# A nanobody against a Bacillaceae ferredoxin

The target is a protein from Bacillaceae annotated as a ferredoxin, and the binder is a 122-residue nanobody.

Target sequence: MGGQMAIGSSLLHTVQHCEATCEHMVTHLIGLPHDDRRDVQILLVRDCADMCTLMAKYLARDSFFSKALANSCAYVCEQCALECSKFPDQMSQNCAQVCQHCAQACRAFAA

Starting binder: DVQLVESGGGSVQAGGSLRLSCAASGRTSSFGISAWFRQAPGKEREFVVAILGYNGLKSYADSVKGRFTISVDNAKDTVYLQMNSLKPEDTAVYYCAALAFNEDTGEPSDYWGLGTQVTVSS

Computed backbone of the complex, before any changes:
């Protein structure tokens, strides 16, 4: 592992990027004409953003519970990724991949 | 650069089966998400199925659940869609999609094939 903070900084950046991407996604969706097909997507991106926010806090302070939270965060991000992947618009596809990458990173950290 | 090529499309009668393939060429990095979409004439492109590459978790559209199965052969960089019990409503151009995350730039990217026609006659 290179550098003093490389592992912690890399995952911290990943979860913060996912949080911001999910916040942007929900903001975009609520600005569109209502579409019932997106209701589950909206709920999941909100939950994913919240999980990533808490995950970032735990990583920053080296919480004793960071690995336990990371497993829960990964699960939420996996579900969010699958839901976003259902929608062919570019923003949803980008969000899906960011969430999948975050989930994978959280799983690797918790292992 | 990554190119996706679908194959295996064709015409079948209702109740029949087809197996679609999506081969990736060029850069062979693993994809985070692989998916199939379809588009019938005059309709919007619709989701069929997605699979997460790292753990195999899948999500199917309700209209194909129990009839279609996605699988991945990582050695061949190929994604398959086994379509059973085909119905006339399944008639569409089928597109594969692959979603990747660039670790160096932090940017997601998506790749789409040109599509393969599936026609199911009554």
């Amino acid at each position: 592992m290179g550098g003093q903070m490389a592992i912690g900084s890399s995952l911290l950046h990943t979860v913060q990027h996912c949080e911001a991407t999910c916040e942007h996604m929900v903001t975009h969706l609520i600005g569109l004409p209502h579409d019932d097909r997106r209701d589950v997507q909206i709920l999941l991106v909100r939950d994913c953003a919240d999980m990533c926010t808490l995950m970032a806090k735990y990583l920053a302070r080296d919480s004793f519970f960071s690995k336990a939270l990371a497993n829960s965060c990964a699960y939420v991000c996996e579900q969010c990724a699958l839901e976003c992947s259902k929608f062919p618009d570019q923003m949803s596809q980008n969000c899906a991949q960011v969430c999948q990458h975050c989930a994978q990173a959280c799983r690797a950290f918790a292992a | 650069d990554v190119q996706l090529v679908e194959s295996g499309g064709g015409s079948v009668q209702a109740g029949g089966s087809l197996r679609l393939s999506c081969a990736a060429s060029g850069r062979t990095s693993s994809f985070g998400i692989s998916a199939w979409f379809r588009q019938a004439p005059g309709k919007e492109r619709e989701f069929v199925v997605a699979i997460l590459g790292y753990n195999g978790l899948k999500s199917y559209a309700d209209s194909v659940k129990g009839r279609f199965t996605i699988s991945v052969d990582n050695a061949k960089d190929t994604v398959y869609l086994q379509m059973n019990s085909l119905k006339p409503e399944d008639t569409a151009v089928y597109y594969c999609a692959a979603l990747a995350f660039n670790e160096d730039t932090g940017e997601p990217s998506d790749y789409w094939g040109l599509g393969t026609q599936v026609t199911v006659s009554s």

The site is largely helical, centred on target residues Glu78 to Gln104. The binder's CDR1 meets target Ala96 and Gln100, CDR2 covers Glu78 and Leu82, and CDR3 reaches Gln97, His101 and His17. Numbering is sequential along each chain, not by an antibody scheme.

Nothing here was made or measured; all structures and binding effects are computed. Each round makes substitutions in the binder and compares the result with the reference, the best design so far.

## The three loops on the target's helices

Round 1. Consider glycine 32 to histidine with alanine 100 to threonine. Does the pair raise, lower or preserve binding?

Prediction: It lowers it sharply. His32 adds hydrogen bonds to target Gln100 and His101, which glycine hardly reached, while Thr100 stays peripheral. Binder Phe101 loses its packing on target Gln97, so the added bulk may disturb neighbouring contacts.

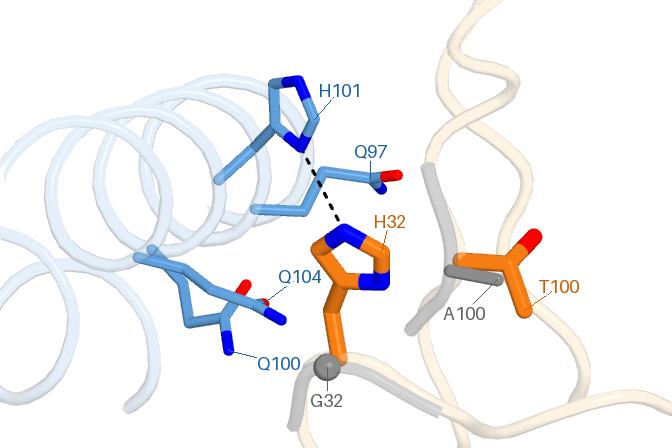
Glycine 32 to histidine and alanine 100 to threonine near target Gln97, Gln100 and His101, with old side chains gray, new ones orange and target residues blue. Each close-up shows one of several predicted models, with close polar atoms joined by dashes; the text goes by what most predictions agree on, which may be fewer bonds.

Round 2. Does the nanobody bind better with leucine 52 to phenylalanine and tyrosine 54 to methionine?

Prediction: No, far worse. In the reference, both CDR2 residues pack on target Glu78 and Gln100, and Tyr54 hydrogen-bonds to Glu78. Methionine lacks that hydroxyl, but the variant has no reliable placement from which to read a cause.

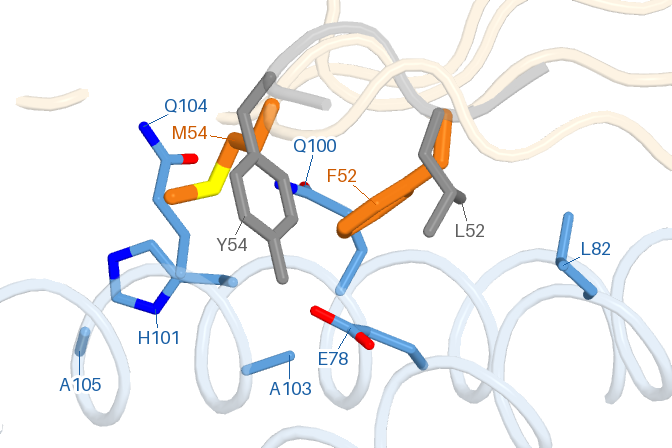
Leucine 52 to phenylalanine and tyrosine 54 to methionine, overlaid on the reference pose near target Glu78, Leu82 and Gln100.

Round 3. If the reference acquires leucine 52 to phenylalanine and leucine 99 to methionine, which way does binding move?

Prediction: Upward, most likely. Phe52 keeps leucine's contacts and adds target Ala81, plausibly covering more nonpolar surface. Met99 still lies against target Gln93 and Gln97, and binder Trp112 gains Gln93. This becomes the reference.

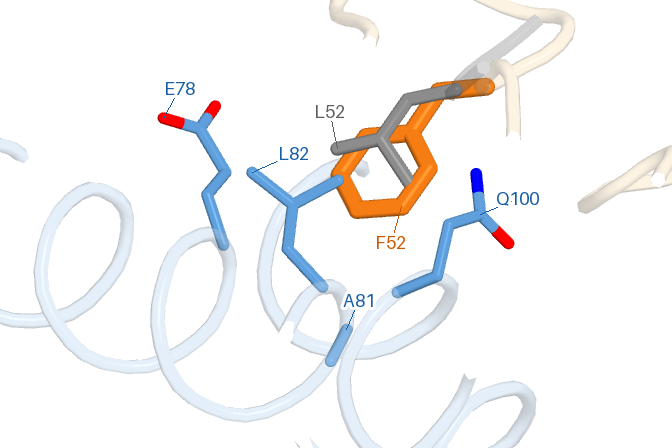
Leucine 52 to phenylalanine beside target Glu78, Ala81, Leu82 and Gln100.

Round 4. Do phenylalanine 31 to isoleucine, phenylalanine 101 to isoleucine and glycine 106 to leucine make a weaker binder?

Prediction: No, a stronger one. Ile101 trades target His17 for Val98, a natural aliphatic partner. Leu106 takes over His17, which glycine only grazed, with packing and a backbone hydrogen bond. Position 31 has no steady contact either way. CDR3 may fit better with the work divided, and all three substitutions carry forward.

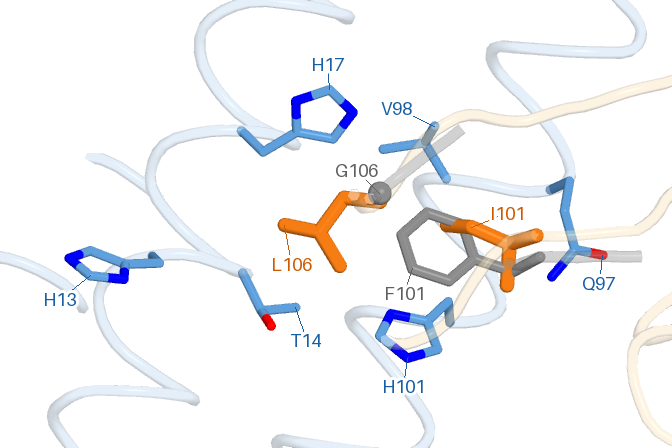
Phenylalanine 101 to isoleucine and glycine 106 to leucine near target His17, Val98 and His101.

## CDR2 and the surrounding contacts

Round 5. Which better describes the variant with tyrosine 54 to glutamine and asparagine 55 to tyrosine: stronger than the reference, or weaker?

Prediction: Much weaker. Both original residues hydrogen-bond to target Glu78, and the variant finds no dependable pose. Replacing both of these partners of the carboxylate together may be the cost.

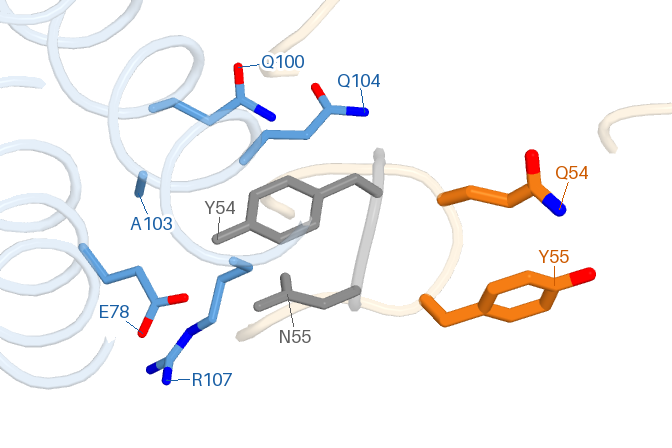
Tyrosine 54 to glutamine and asparagine 55 to tyrosine, overlaid on the reference pose near target Glu78 and Gln104.

Round 6. Consider phenylalanine 52 to leucine, alanine 100 to serine and aspartate 110 to serine. Is binding raised, lowered or preserved?

Prediction: Raised. Ser110 hydrogen-bonds to target Gln93, where aspartate bonded to Gln90, and Ser100 remains marginal. Leu52 gives up target Ala81, while binder Tyr54 gains Arg107 and Met99 gains Ser85. The ring at 52 thus seems dispensable. This is the new reference.

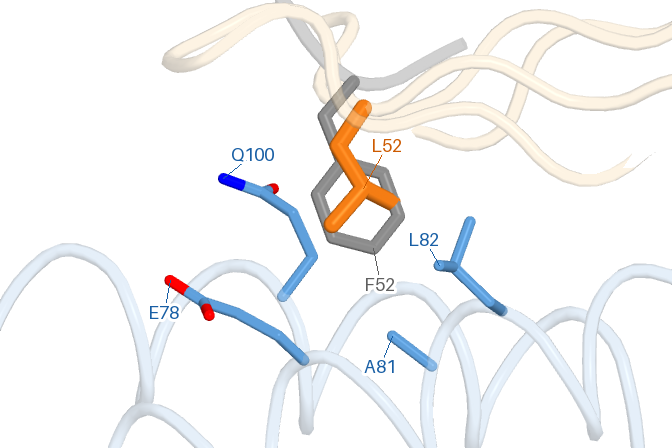
Phenylalanine 52 to leucine beside target Glu78, Ala81, Leu82 and Gln100.

Round 7. Is binding better with glycine 32 to tryptophan, alanine 50 to tyrosine and tyrosine 54 to serine?

Prediction: No, far worse, with no convincing docked arrangement. Gly32 had a backbone hydrogen bond to target Gln97, and Ala50 just brushed Leu82 and Ser85. Large rings may not fit there, though the loss of Tyr54's broad packing could also contribute.

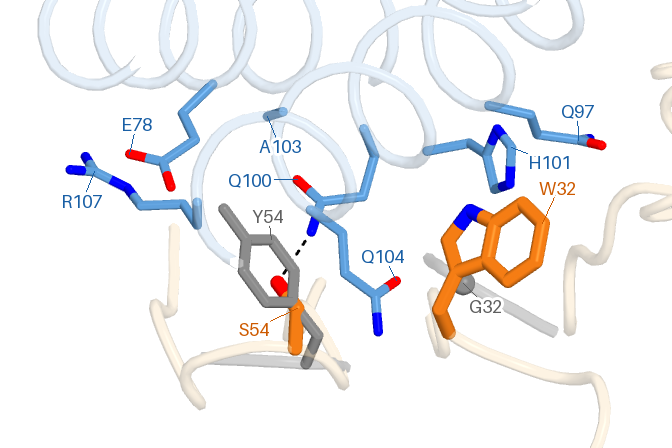
Glycine 32 to tryptophan and tyrosine 54 to serine near target Glu78, Gln97 and Gln100.

## CDR3 and the edges of the site

Round 8. Suppose the reference takes isoleucine 33 to valine, leucine 106 to proline and proline 108 to leucine. Where does binding go?

Prediction: Steeply downward. Val33 retains isoleucine's contacts, but Pro106, which has no backbone NH, loses both the hydrogen bond and the packing to target His17. Leu108 exchanges target Asn94 for Gln97. Moving a proline may reshape CDR3.

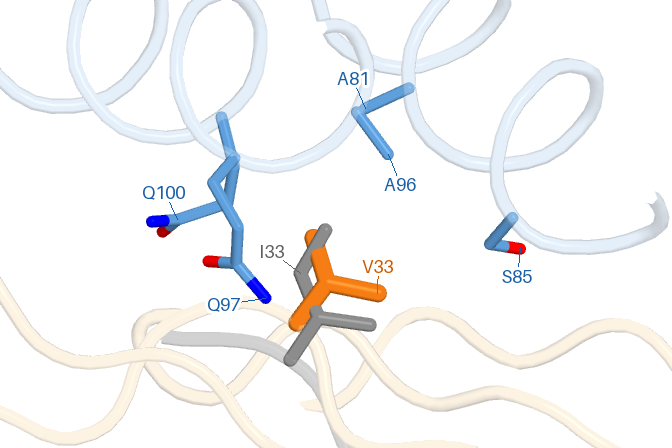
Isoleucine 33 to valine near target Ala96, Gln97 and Gln100.

Round 9. Do serine 59 to arginine, isoleucine 101 to leucine and leucine 106 to tyrosine weaken binding?

Prediction: No, it is essentially unchanged. Arg59 adds a salt bridge to target Glu83 and a hydrogen bond to Gln79. Tyr106 still packs on target His13 and His17 but now bonds to Thr14 instead of His17, and Leu101 loses Val98. Gains and losses may cancel, and the reference stands.

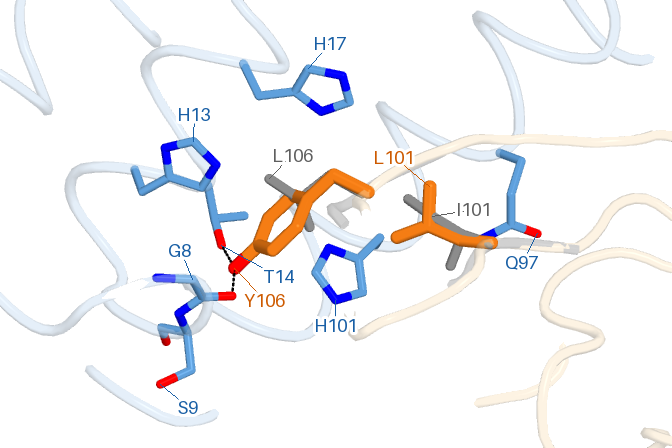
Leucine 106 to tyrosine and isoleucine 101 to leucine near target Thr14, His17 and His101.

Round 10. Is the variant with serine 30 to threonine, lysine 58 to threonine and aspartate 104 to glutamate stronger or weaker?

Prediction: Neither; it binds about equally. Before and after, positions 30 and 58 only skim target Gln97 and Leu82, respectively, and 104 has no lasting contact.

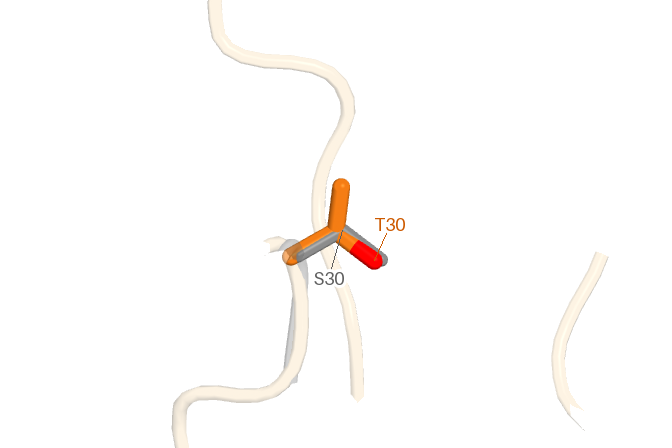
Serine 30 to threonine, with no target residue near enough to draw.

Round 11. Consider lysine 58 to threonine, glutamate 103 to proline and glutamate 107 to lysine. Do they raise, lower or preserve binding?

Prediction: They roughly preserve it. All three positions remain at or beyond the rim, which probably explains why even a charge reversal passes. Binder Leu106 loses its backbone bond to target His17 at no evident cost.

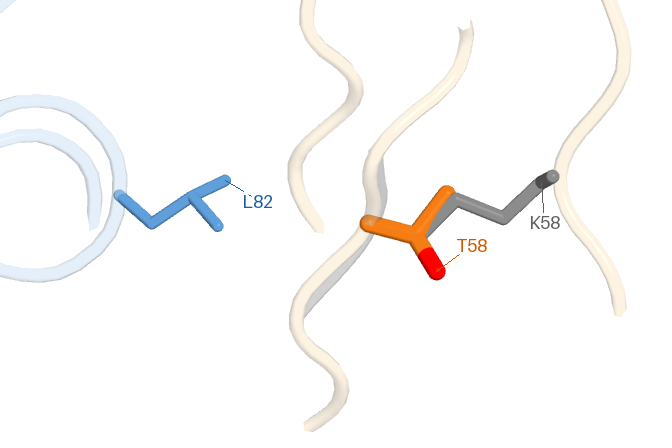
Lysine 58 to threonine beside target Leu82.

## The loops around target Gln97 and Gln100

Round 12. Does the nanobody bind better with isoleucine 33 to leucine, leucine 106 to methionine and serine 109 to glutamine?

Prediction: No, worse. Met106 adds target Thr14 and His101, and Gln109 stays marginal. Leu33, however, trades target Gln100 for Ser85, and binder residues 32 and 33 both lose their backbone bonds to Gln97. The altered branching may unseat CDR1.

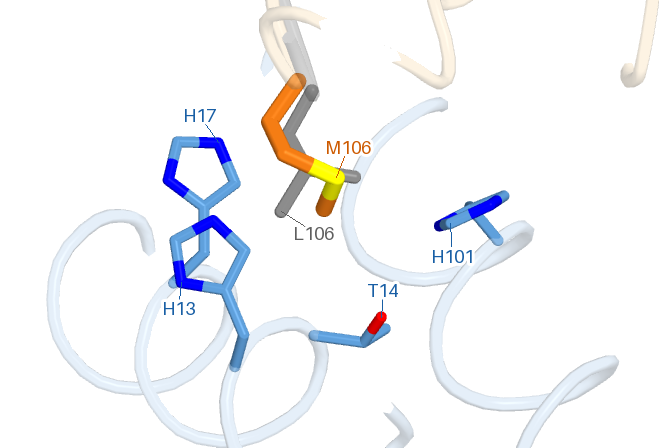
Leucine 106 to methionine among target His13, Thr14, His17 and His101.

Round 13. With glycine 32 to asparagine, isoleucine 101 to leucine and leucine 106 to threonine, which way would binding move?

Prediction: Far downward. The backbone bond from position 32 shifts from target Gln97 to Gln100, and binder Ile33 loses its own to Gln97. Leu101 keeps only target His101, and the short Thr106 scarcely reaches His17. Both loops appear to suffer.

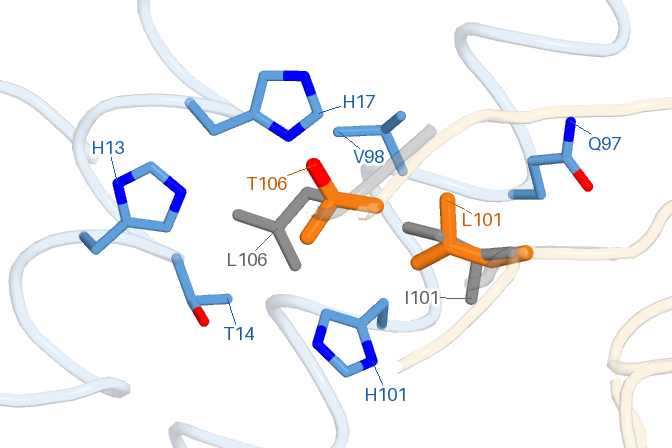
Isoleucine 101 to leucine and leucine 106 to threonine near target His17, Val98 and His101.

Round 14. Do tyrosine 54 to serine, isoleucine 101 to leucine and glutamate 103 to tyrosine make a weaker binder?

Prediction: No, about the same. Ser54 gives up target Glu78, Ala103 and Arg107 but hydrogen-bonds to Gln100. Leu101 loses target Val98, while Tyr103 now packs on His101, perhaps compensating. Tyr54 is therefore not indispensable, although the reference keeps it.

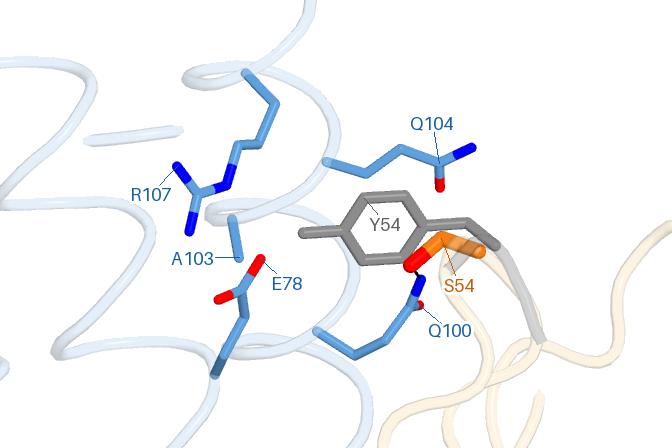
Tyrosine 54 to serine near target Glu78, Gln100 and Gln104.

Round 15. Is a variant with glycine 32 to isoleucine, serine 100 to histidine and leucine 106 to threonine stronger or weaker?

Prediction: Much weaker. Ile32 packs on target Gln97, Gln100 and His101, and binder His100 gains a backbone bond to Gln97. Yet both CDR1 backbone bonds to Gln97 vanish, and Thr106 again falls short of His17. Extra packing at 32 seems a poor substitute.

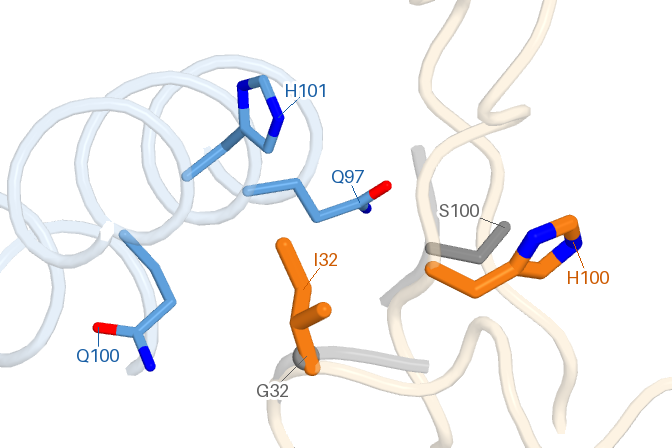
Glycine 32 to isoleucine and serine 100 to histidine near target Gln97, Gln100 and His101.

Round 16. Consider leucine 52 to phenylalanine, tyrosine 54 to glycine and serine 109 to glutamine. Is binding raised, lowered or preserved?

Prediction: Lowered. Phe52 swaps target Glu78 for Ala81, Gly54 makes only glancing contact, and Gln109 remains peripheral. Binder Asn55 also loses its bond to Glu78, so CDR2 largely abandons that residue, a plausible cost.

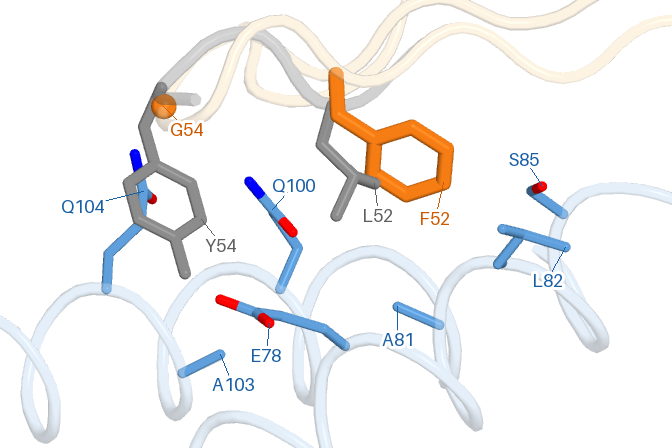
Leucine 52 to phenylalanine and tyrosine 54 to glycine near target Glu78, Ala81 and Gln100.

Round 17. Is binding better with tyrosine 54 to asparagine, methionine 99 to glutamate and serine 100 to asparagine?

Prediction: No, worse. Asn54 makes the same contacts as the tolerated serine of round 14, and Asn100 hardly engages the target. Glu99 loses target Ser85, and binder Ser110 lets go of Gln93. A charge at this packed position may be to blame.

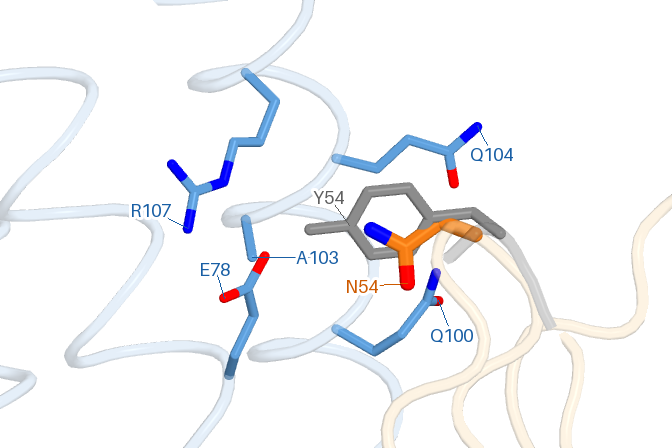
Tyrosine 54 to asparagine near target Glu78, Gln100 and Gln104.

## The whole interface

The best design comes from round 6. It differs from the start by Ile31, Met99, Ser100, Ile101, Leu106 and Ser110, and is predicted to bind far better, with a confidently modelled interface.

Final binder: DVQLVESGGGSVQAGGSLRLSCAASGRTSSIGISAWFRQAPGKEREFVVAILGYNGLKSYADSVKGRFTISVDNAKDTVYLQMNSLKPEDTAVYYCAAMSINEDTLEPSSYWGLGTQVTVSS

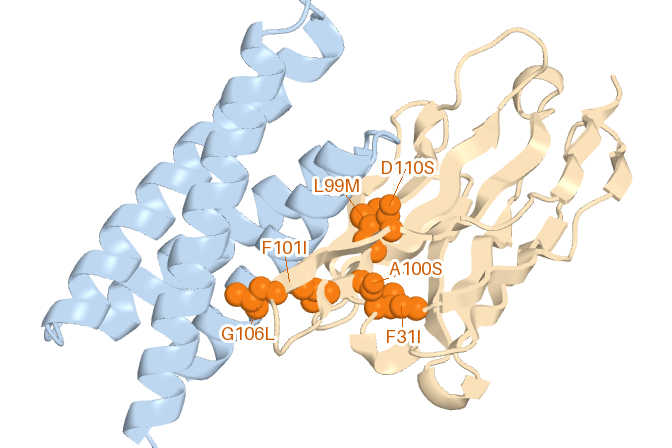
The final complex, with the target pale blue, the binder pale orange and side chains that differ from the start as orange spheres.

What does this target want? Substitutions came in groups, so preferences at single positions are inferences. In CDR1, the predictions favor Gly32 and Ile33, whose backbones bond to target Gln97. In CDR2, they favor leucine or phenylalanine at 52 against target Leu82, with Tyr54 and Asn55 bonding to Glu78, although serine at 54 can be tolerated.

In CDR3, they favor uncharged Met99 and Ser110 at target Gln93, aliphatic Ile101 and Pro108 on Val98, and a side chain at 106 long enough to pack on His13 and His17. The binder's framework contacts went untested: Phe37, Phe47 and Trp112 pack around target Ser85 to Gln93, and Glu44 pairs with target Arg37.

The predictions argue against any side chain tried at 32, proline or threonine at 106, and stripping CDR2 of its bonds to target Glu78. Changes at the binder's peripheral positions 30, 58, 104 and 107 appear to offer little.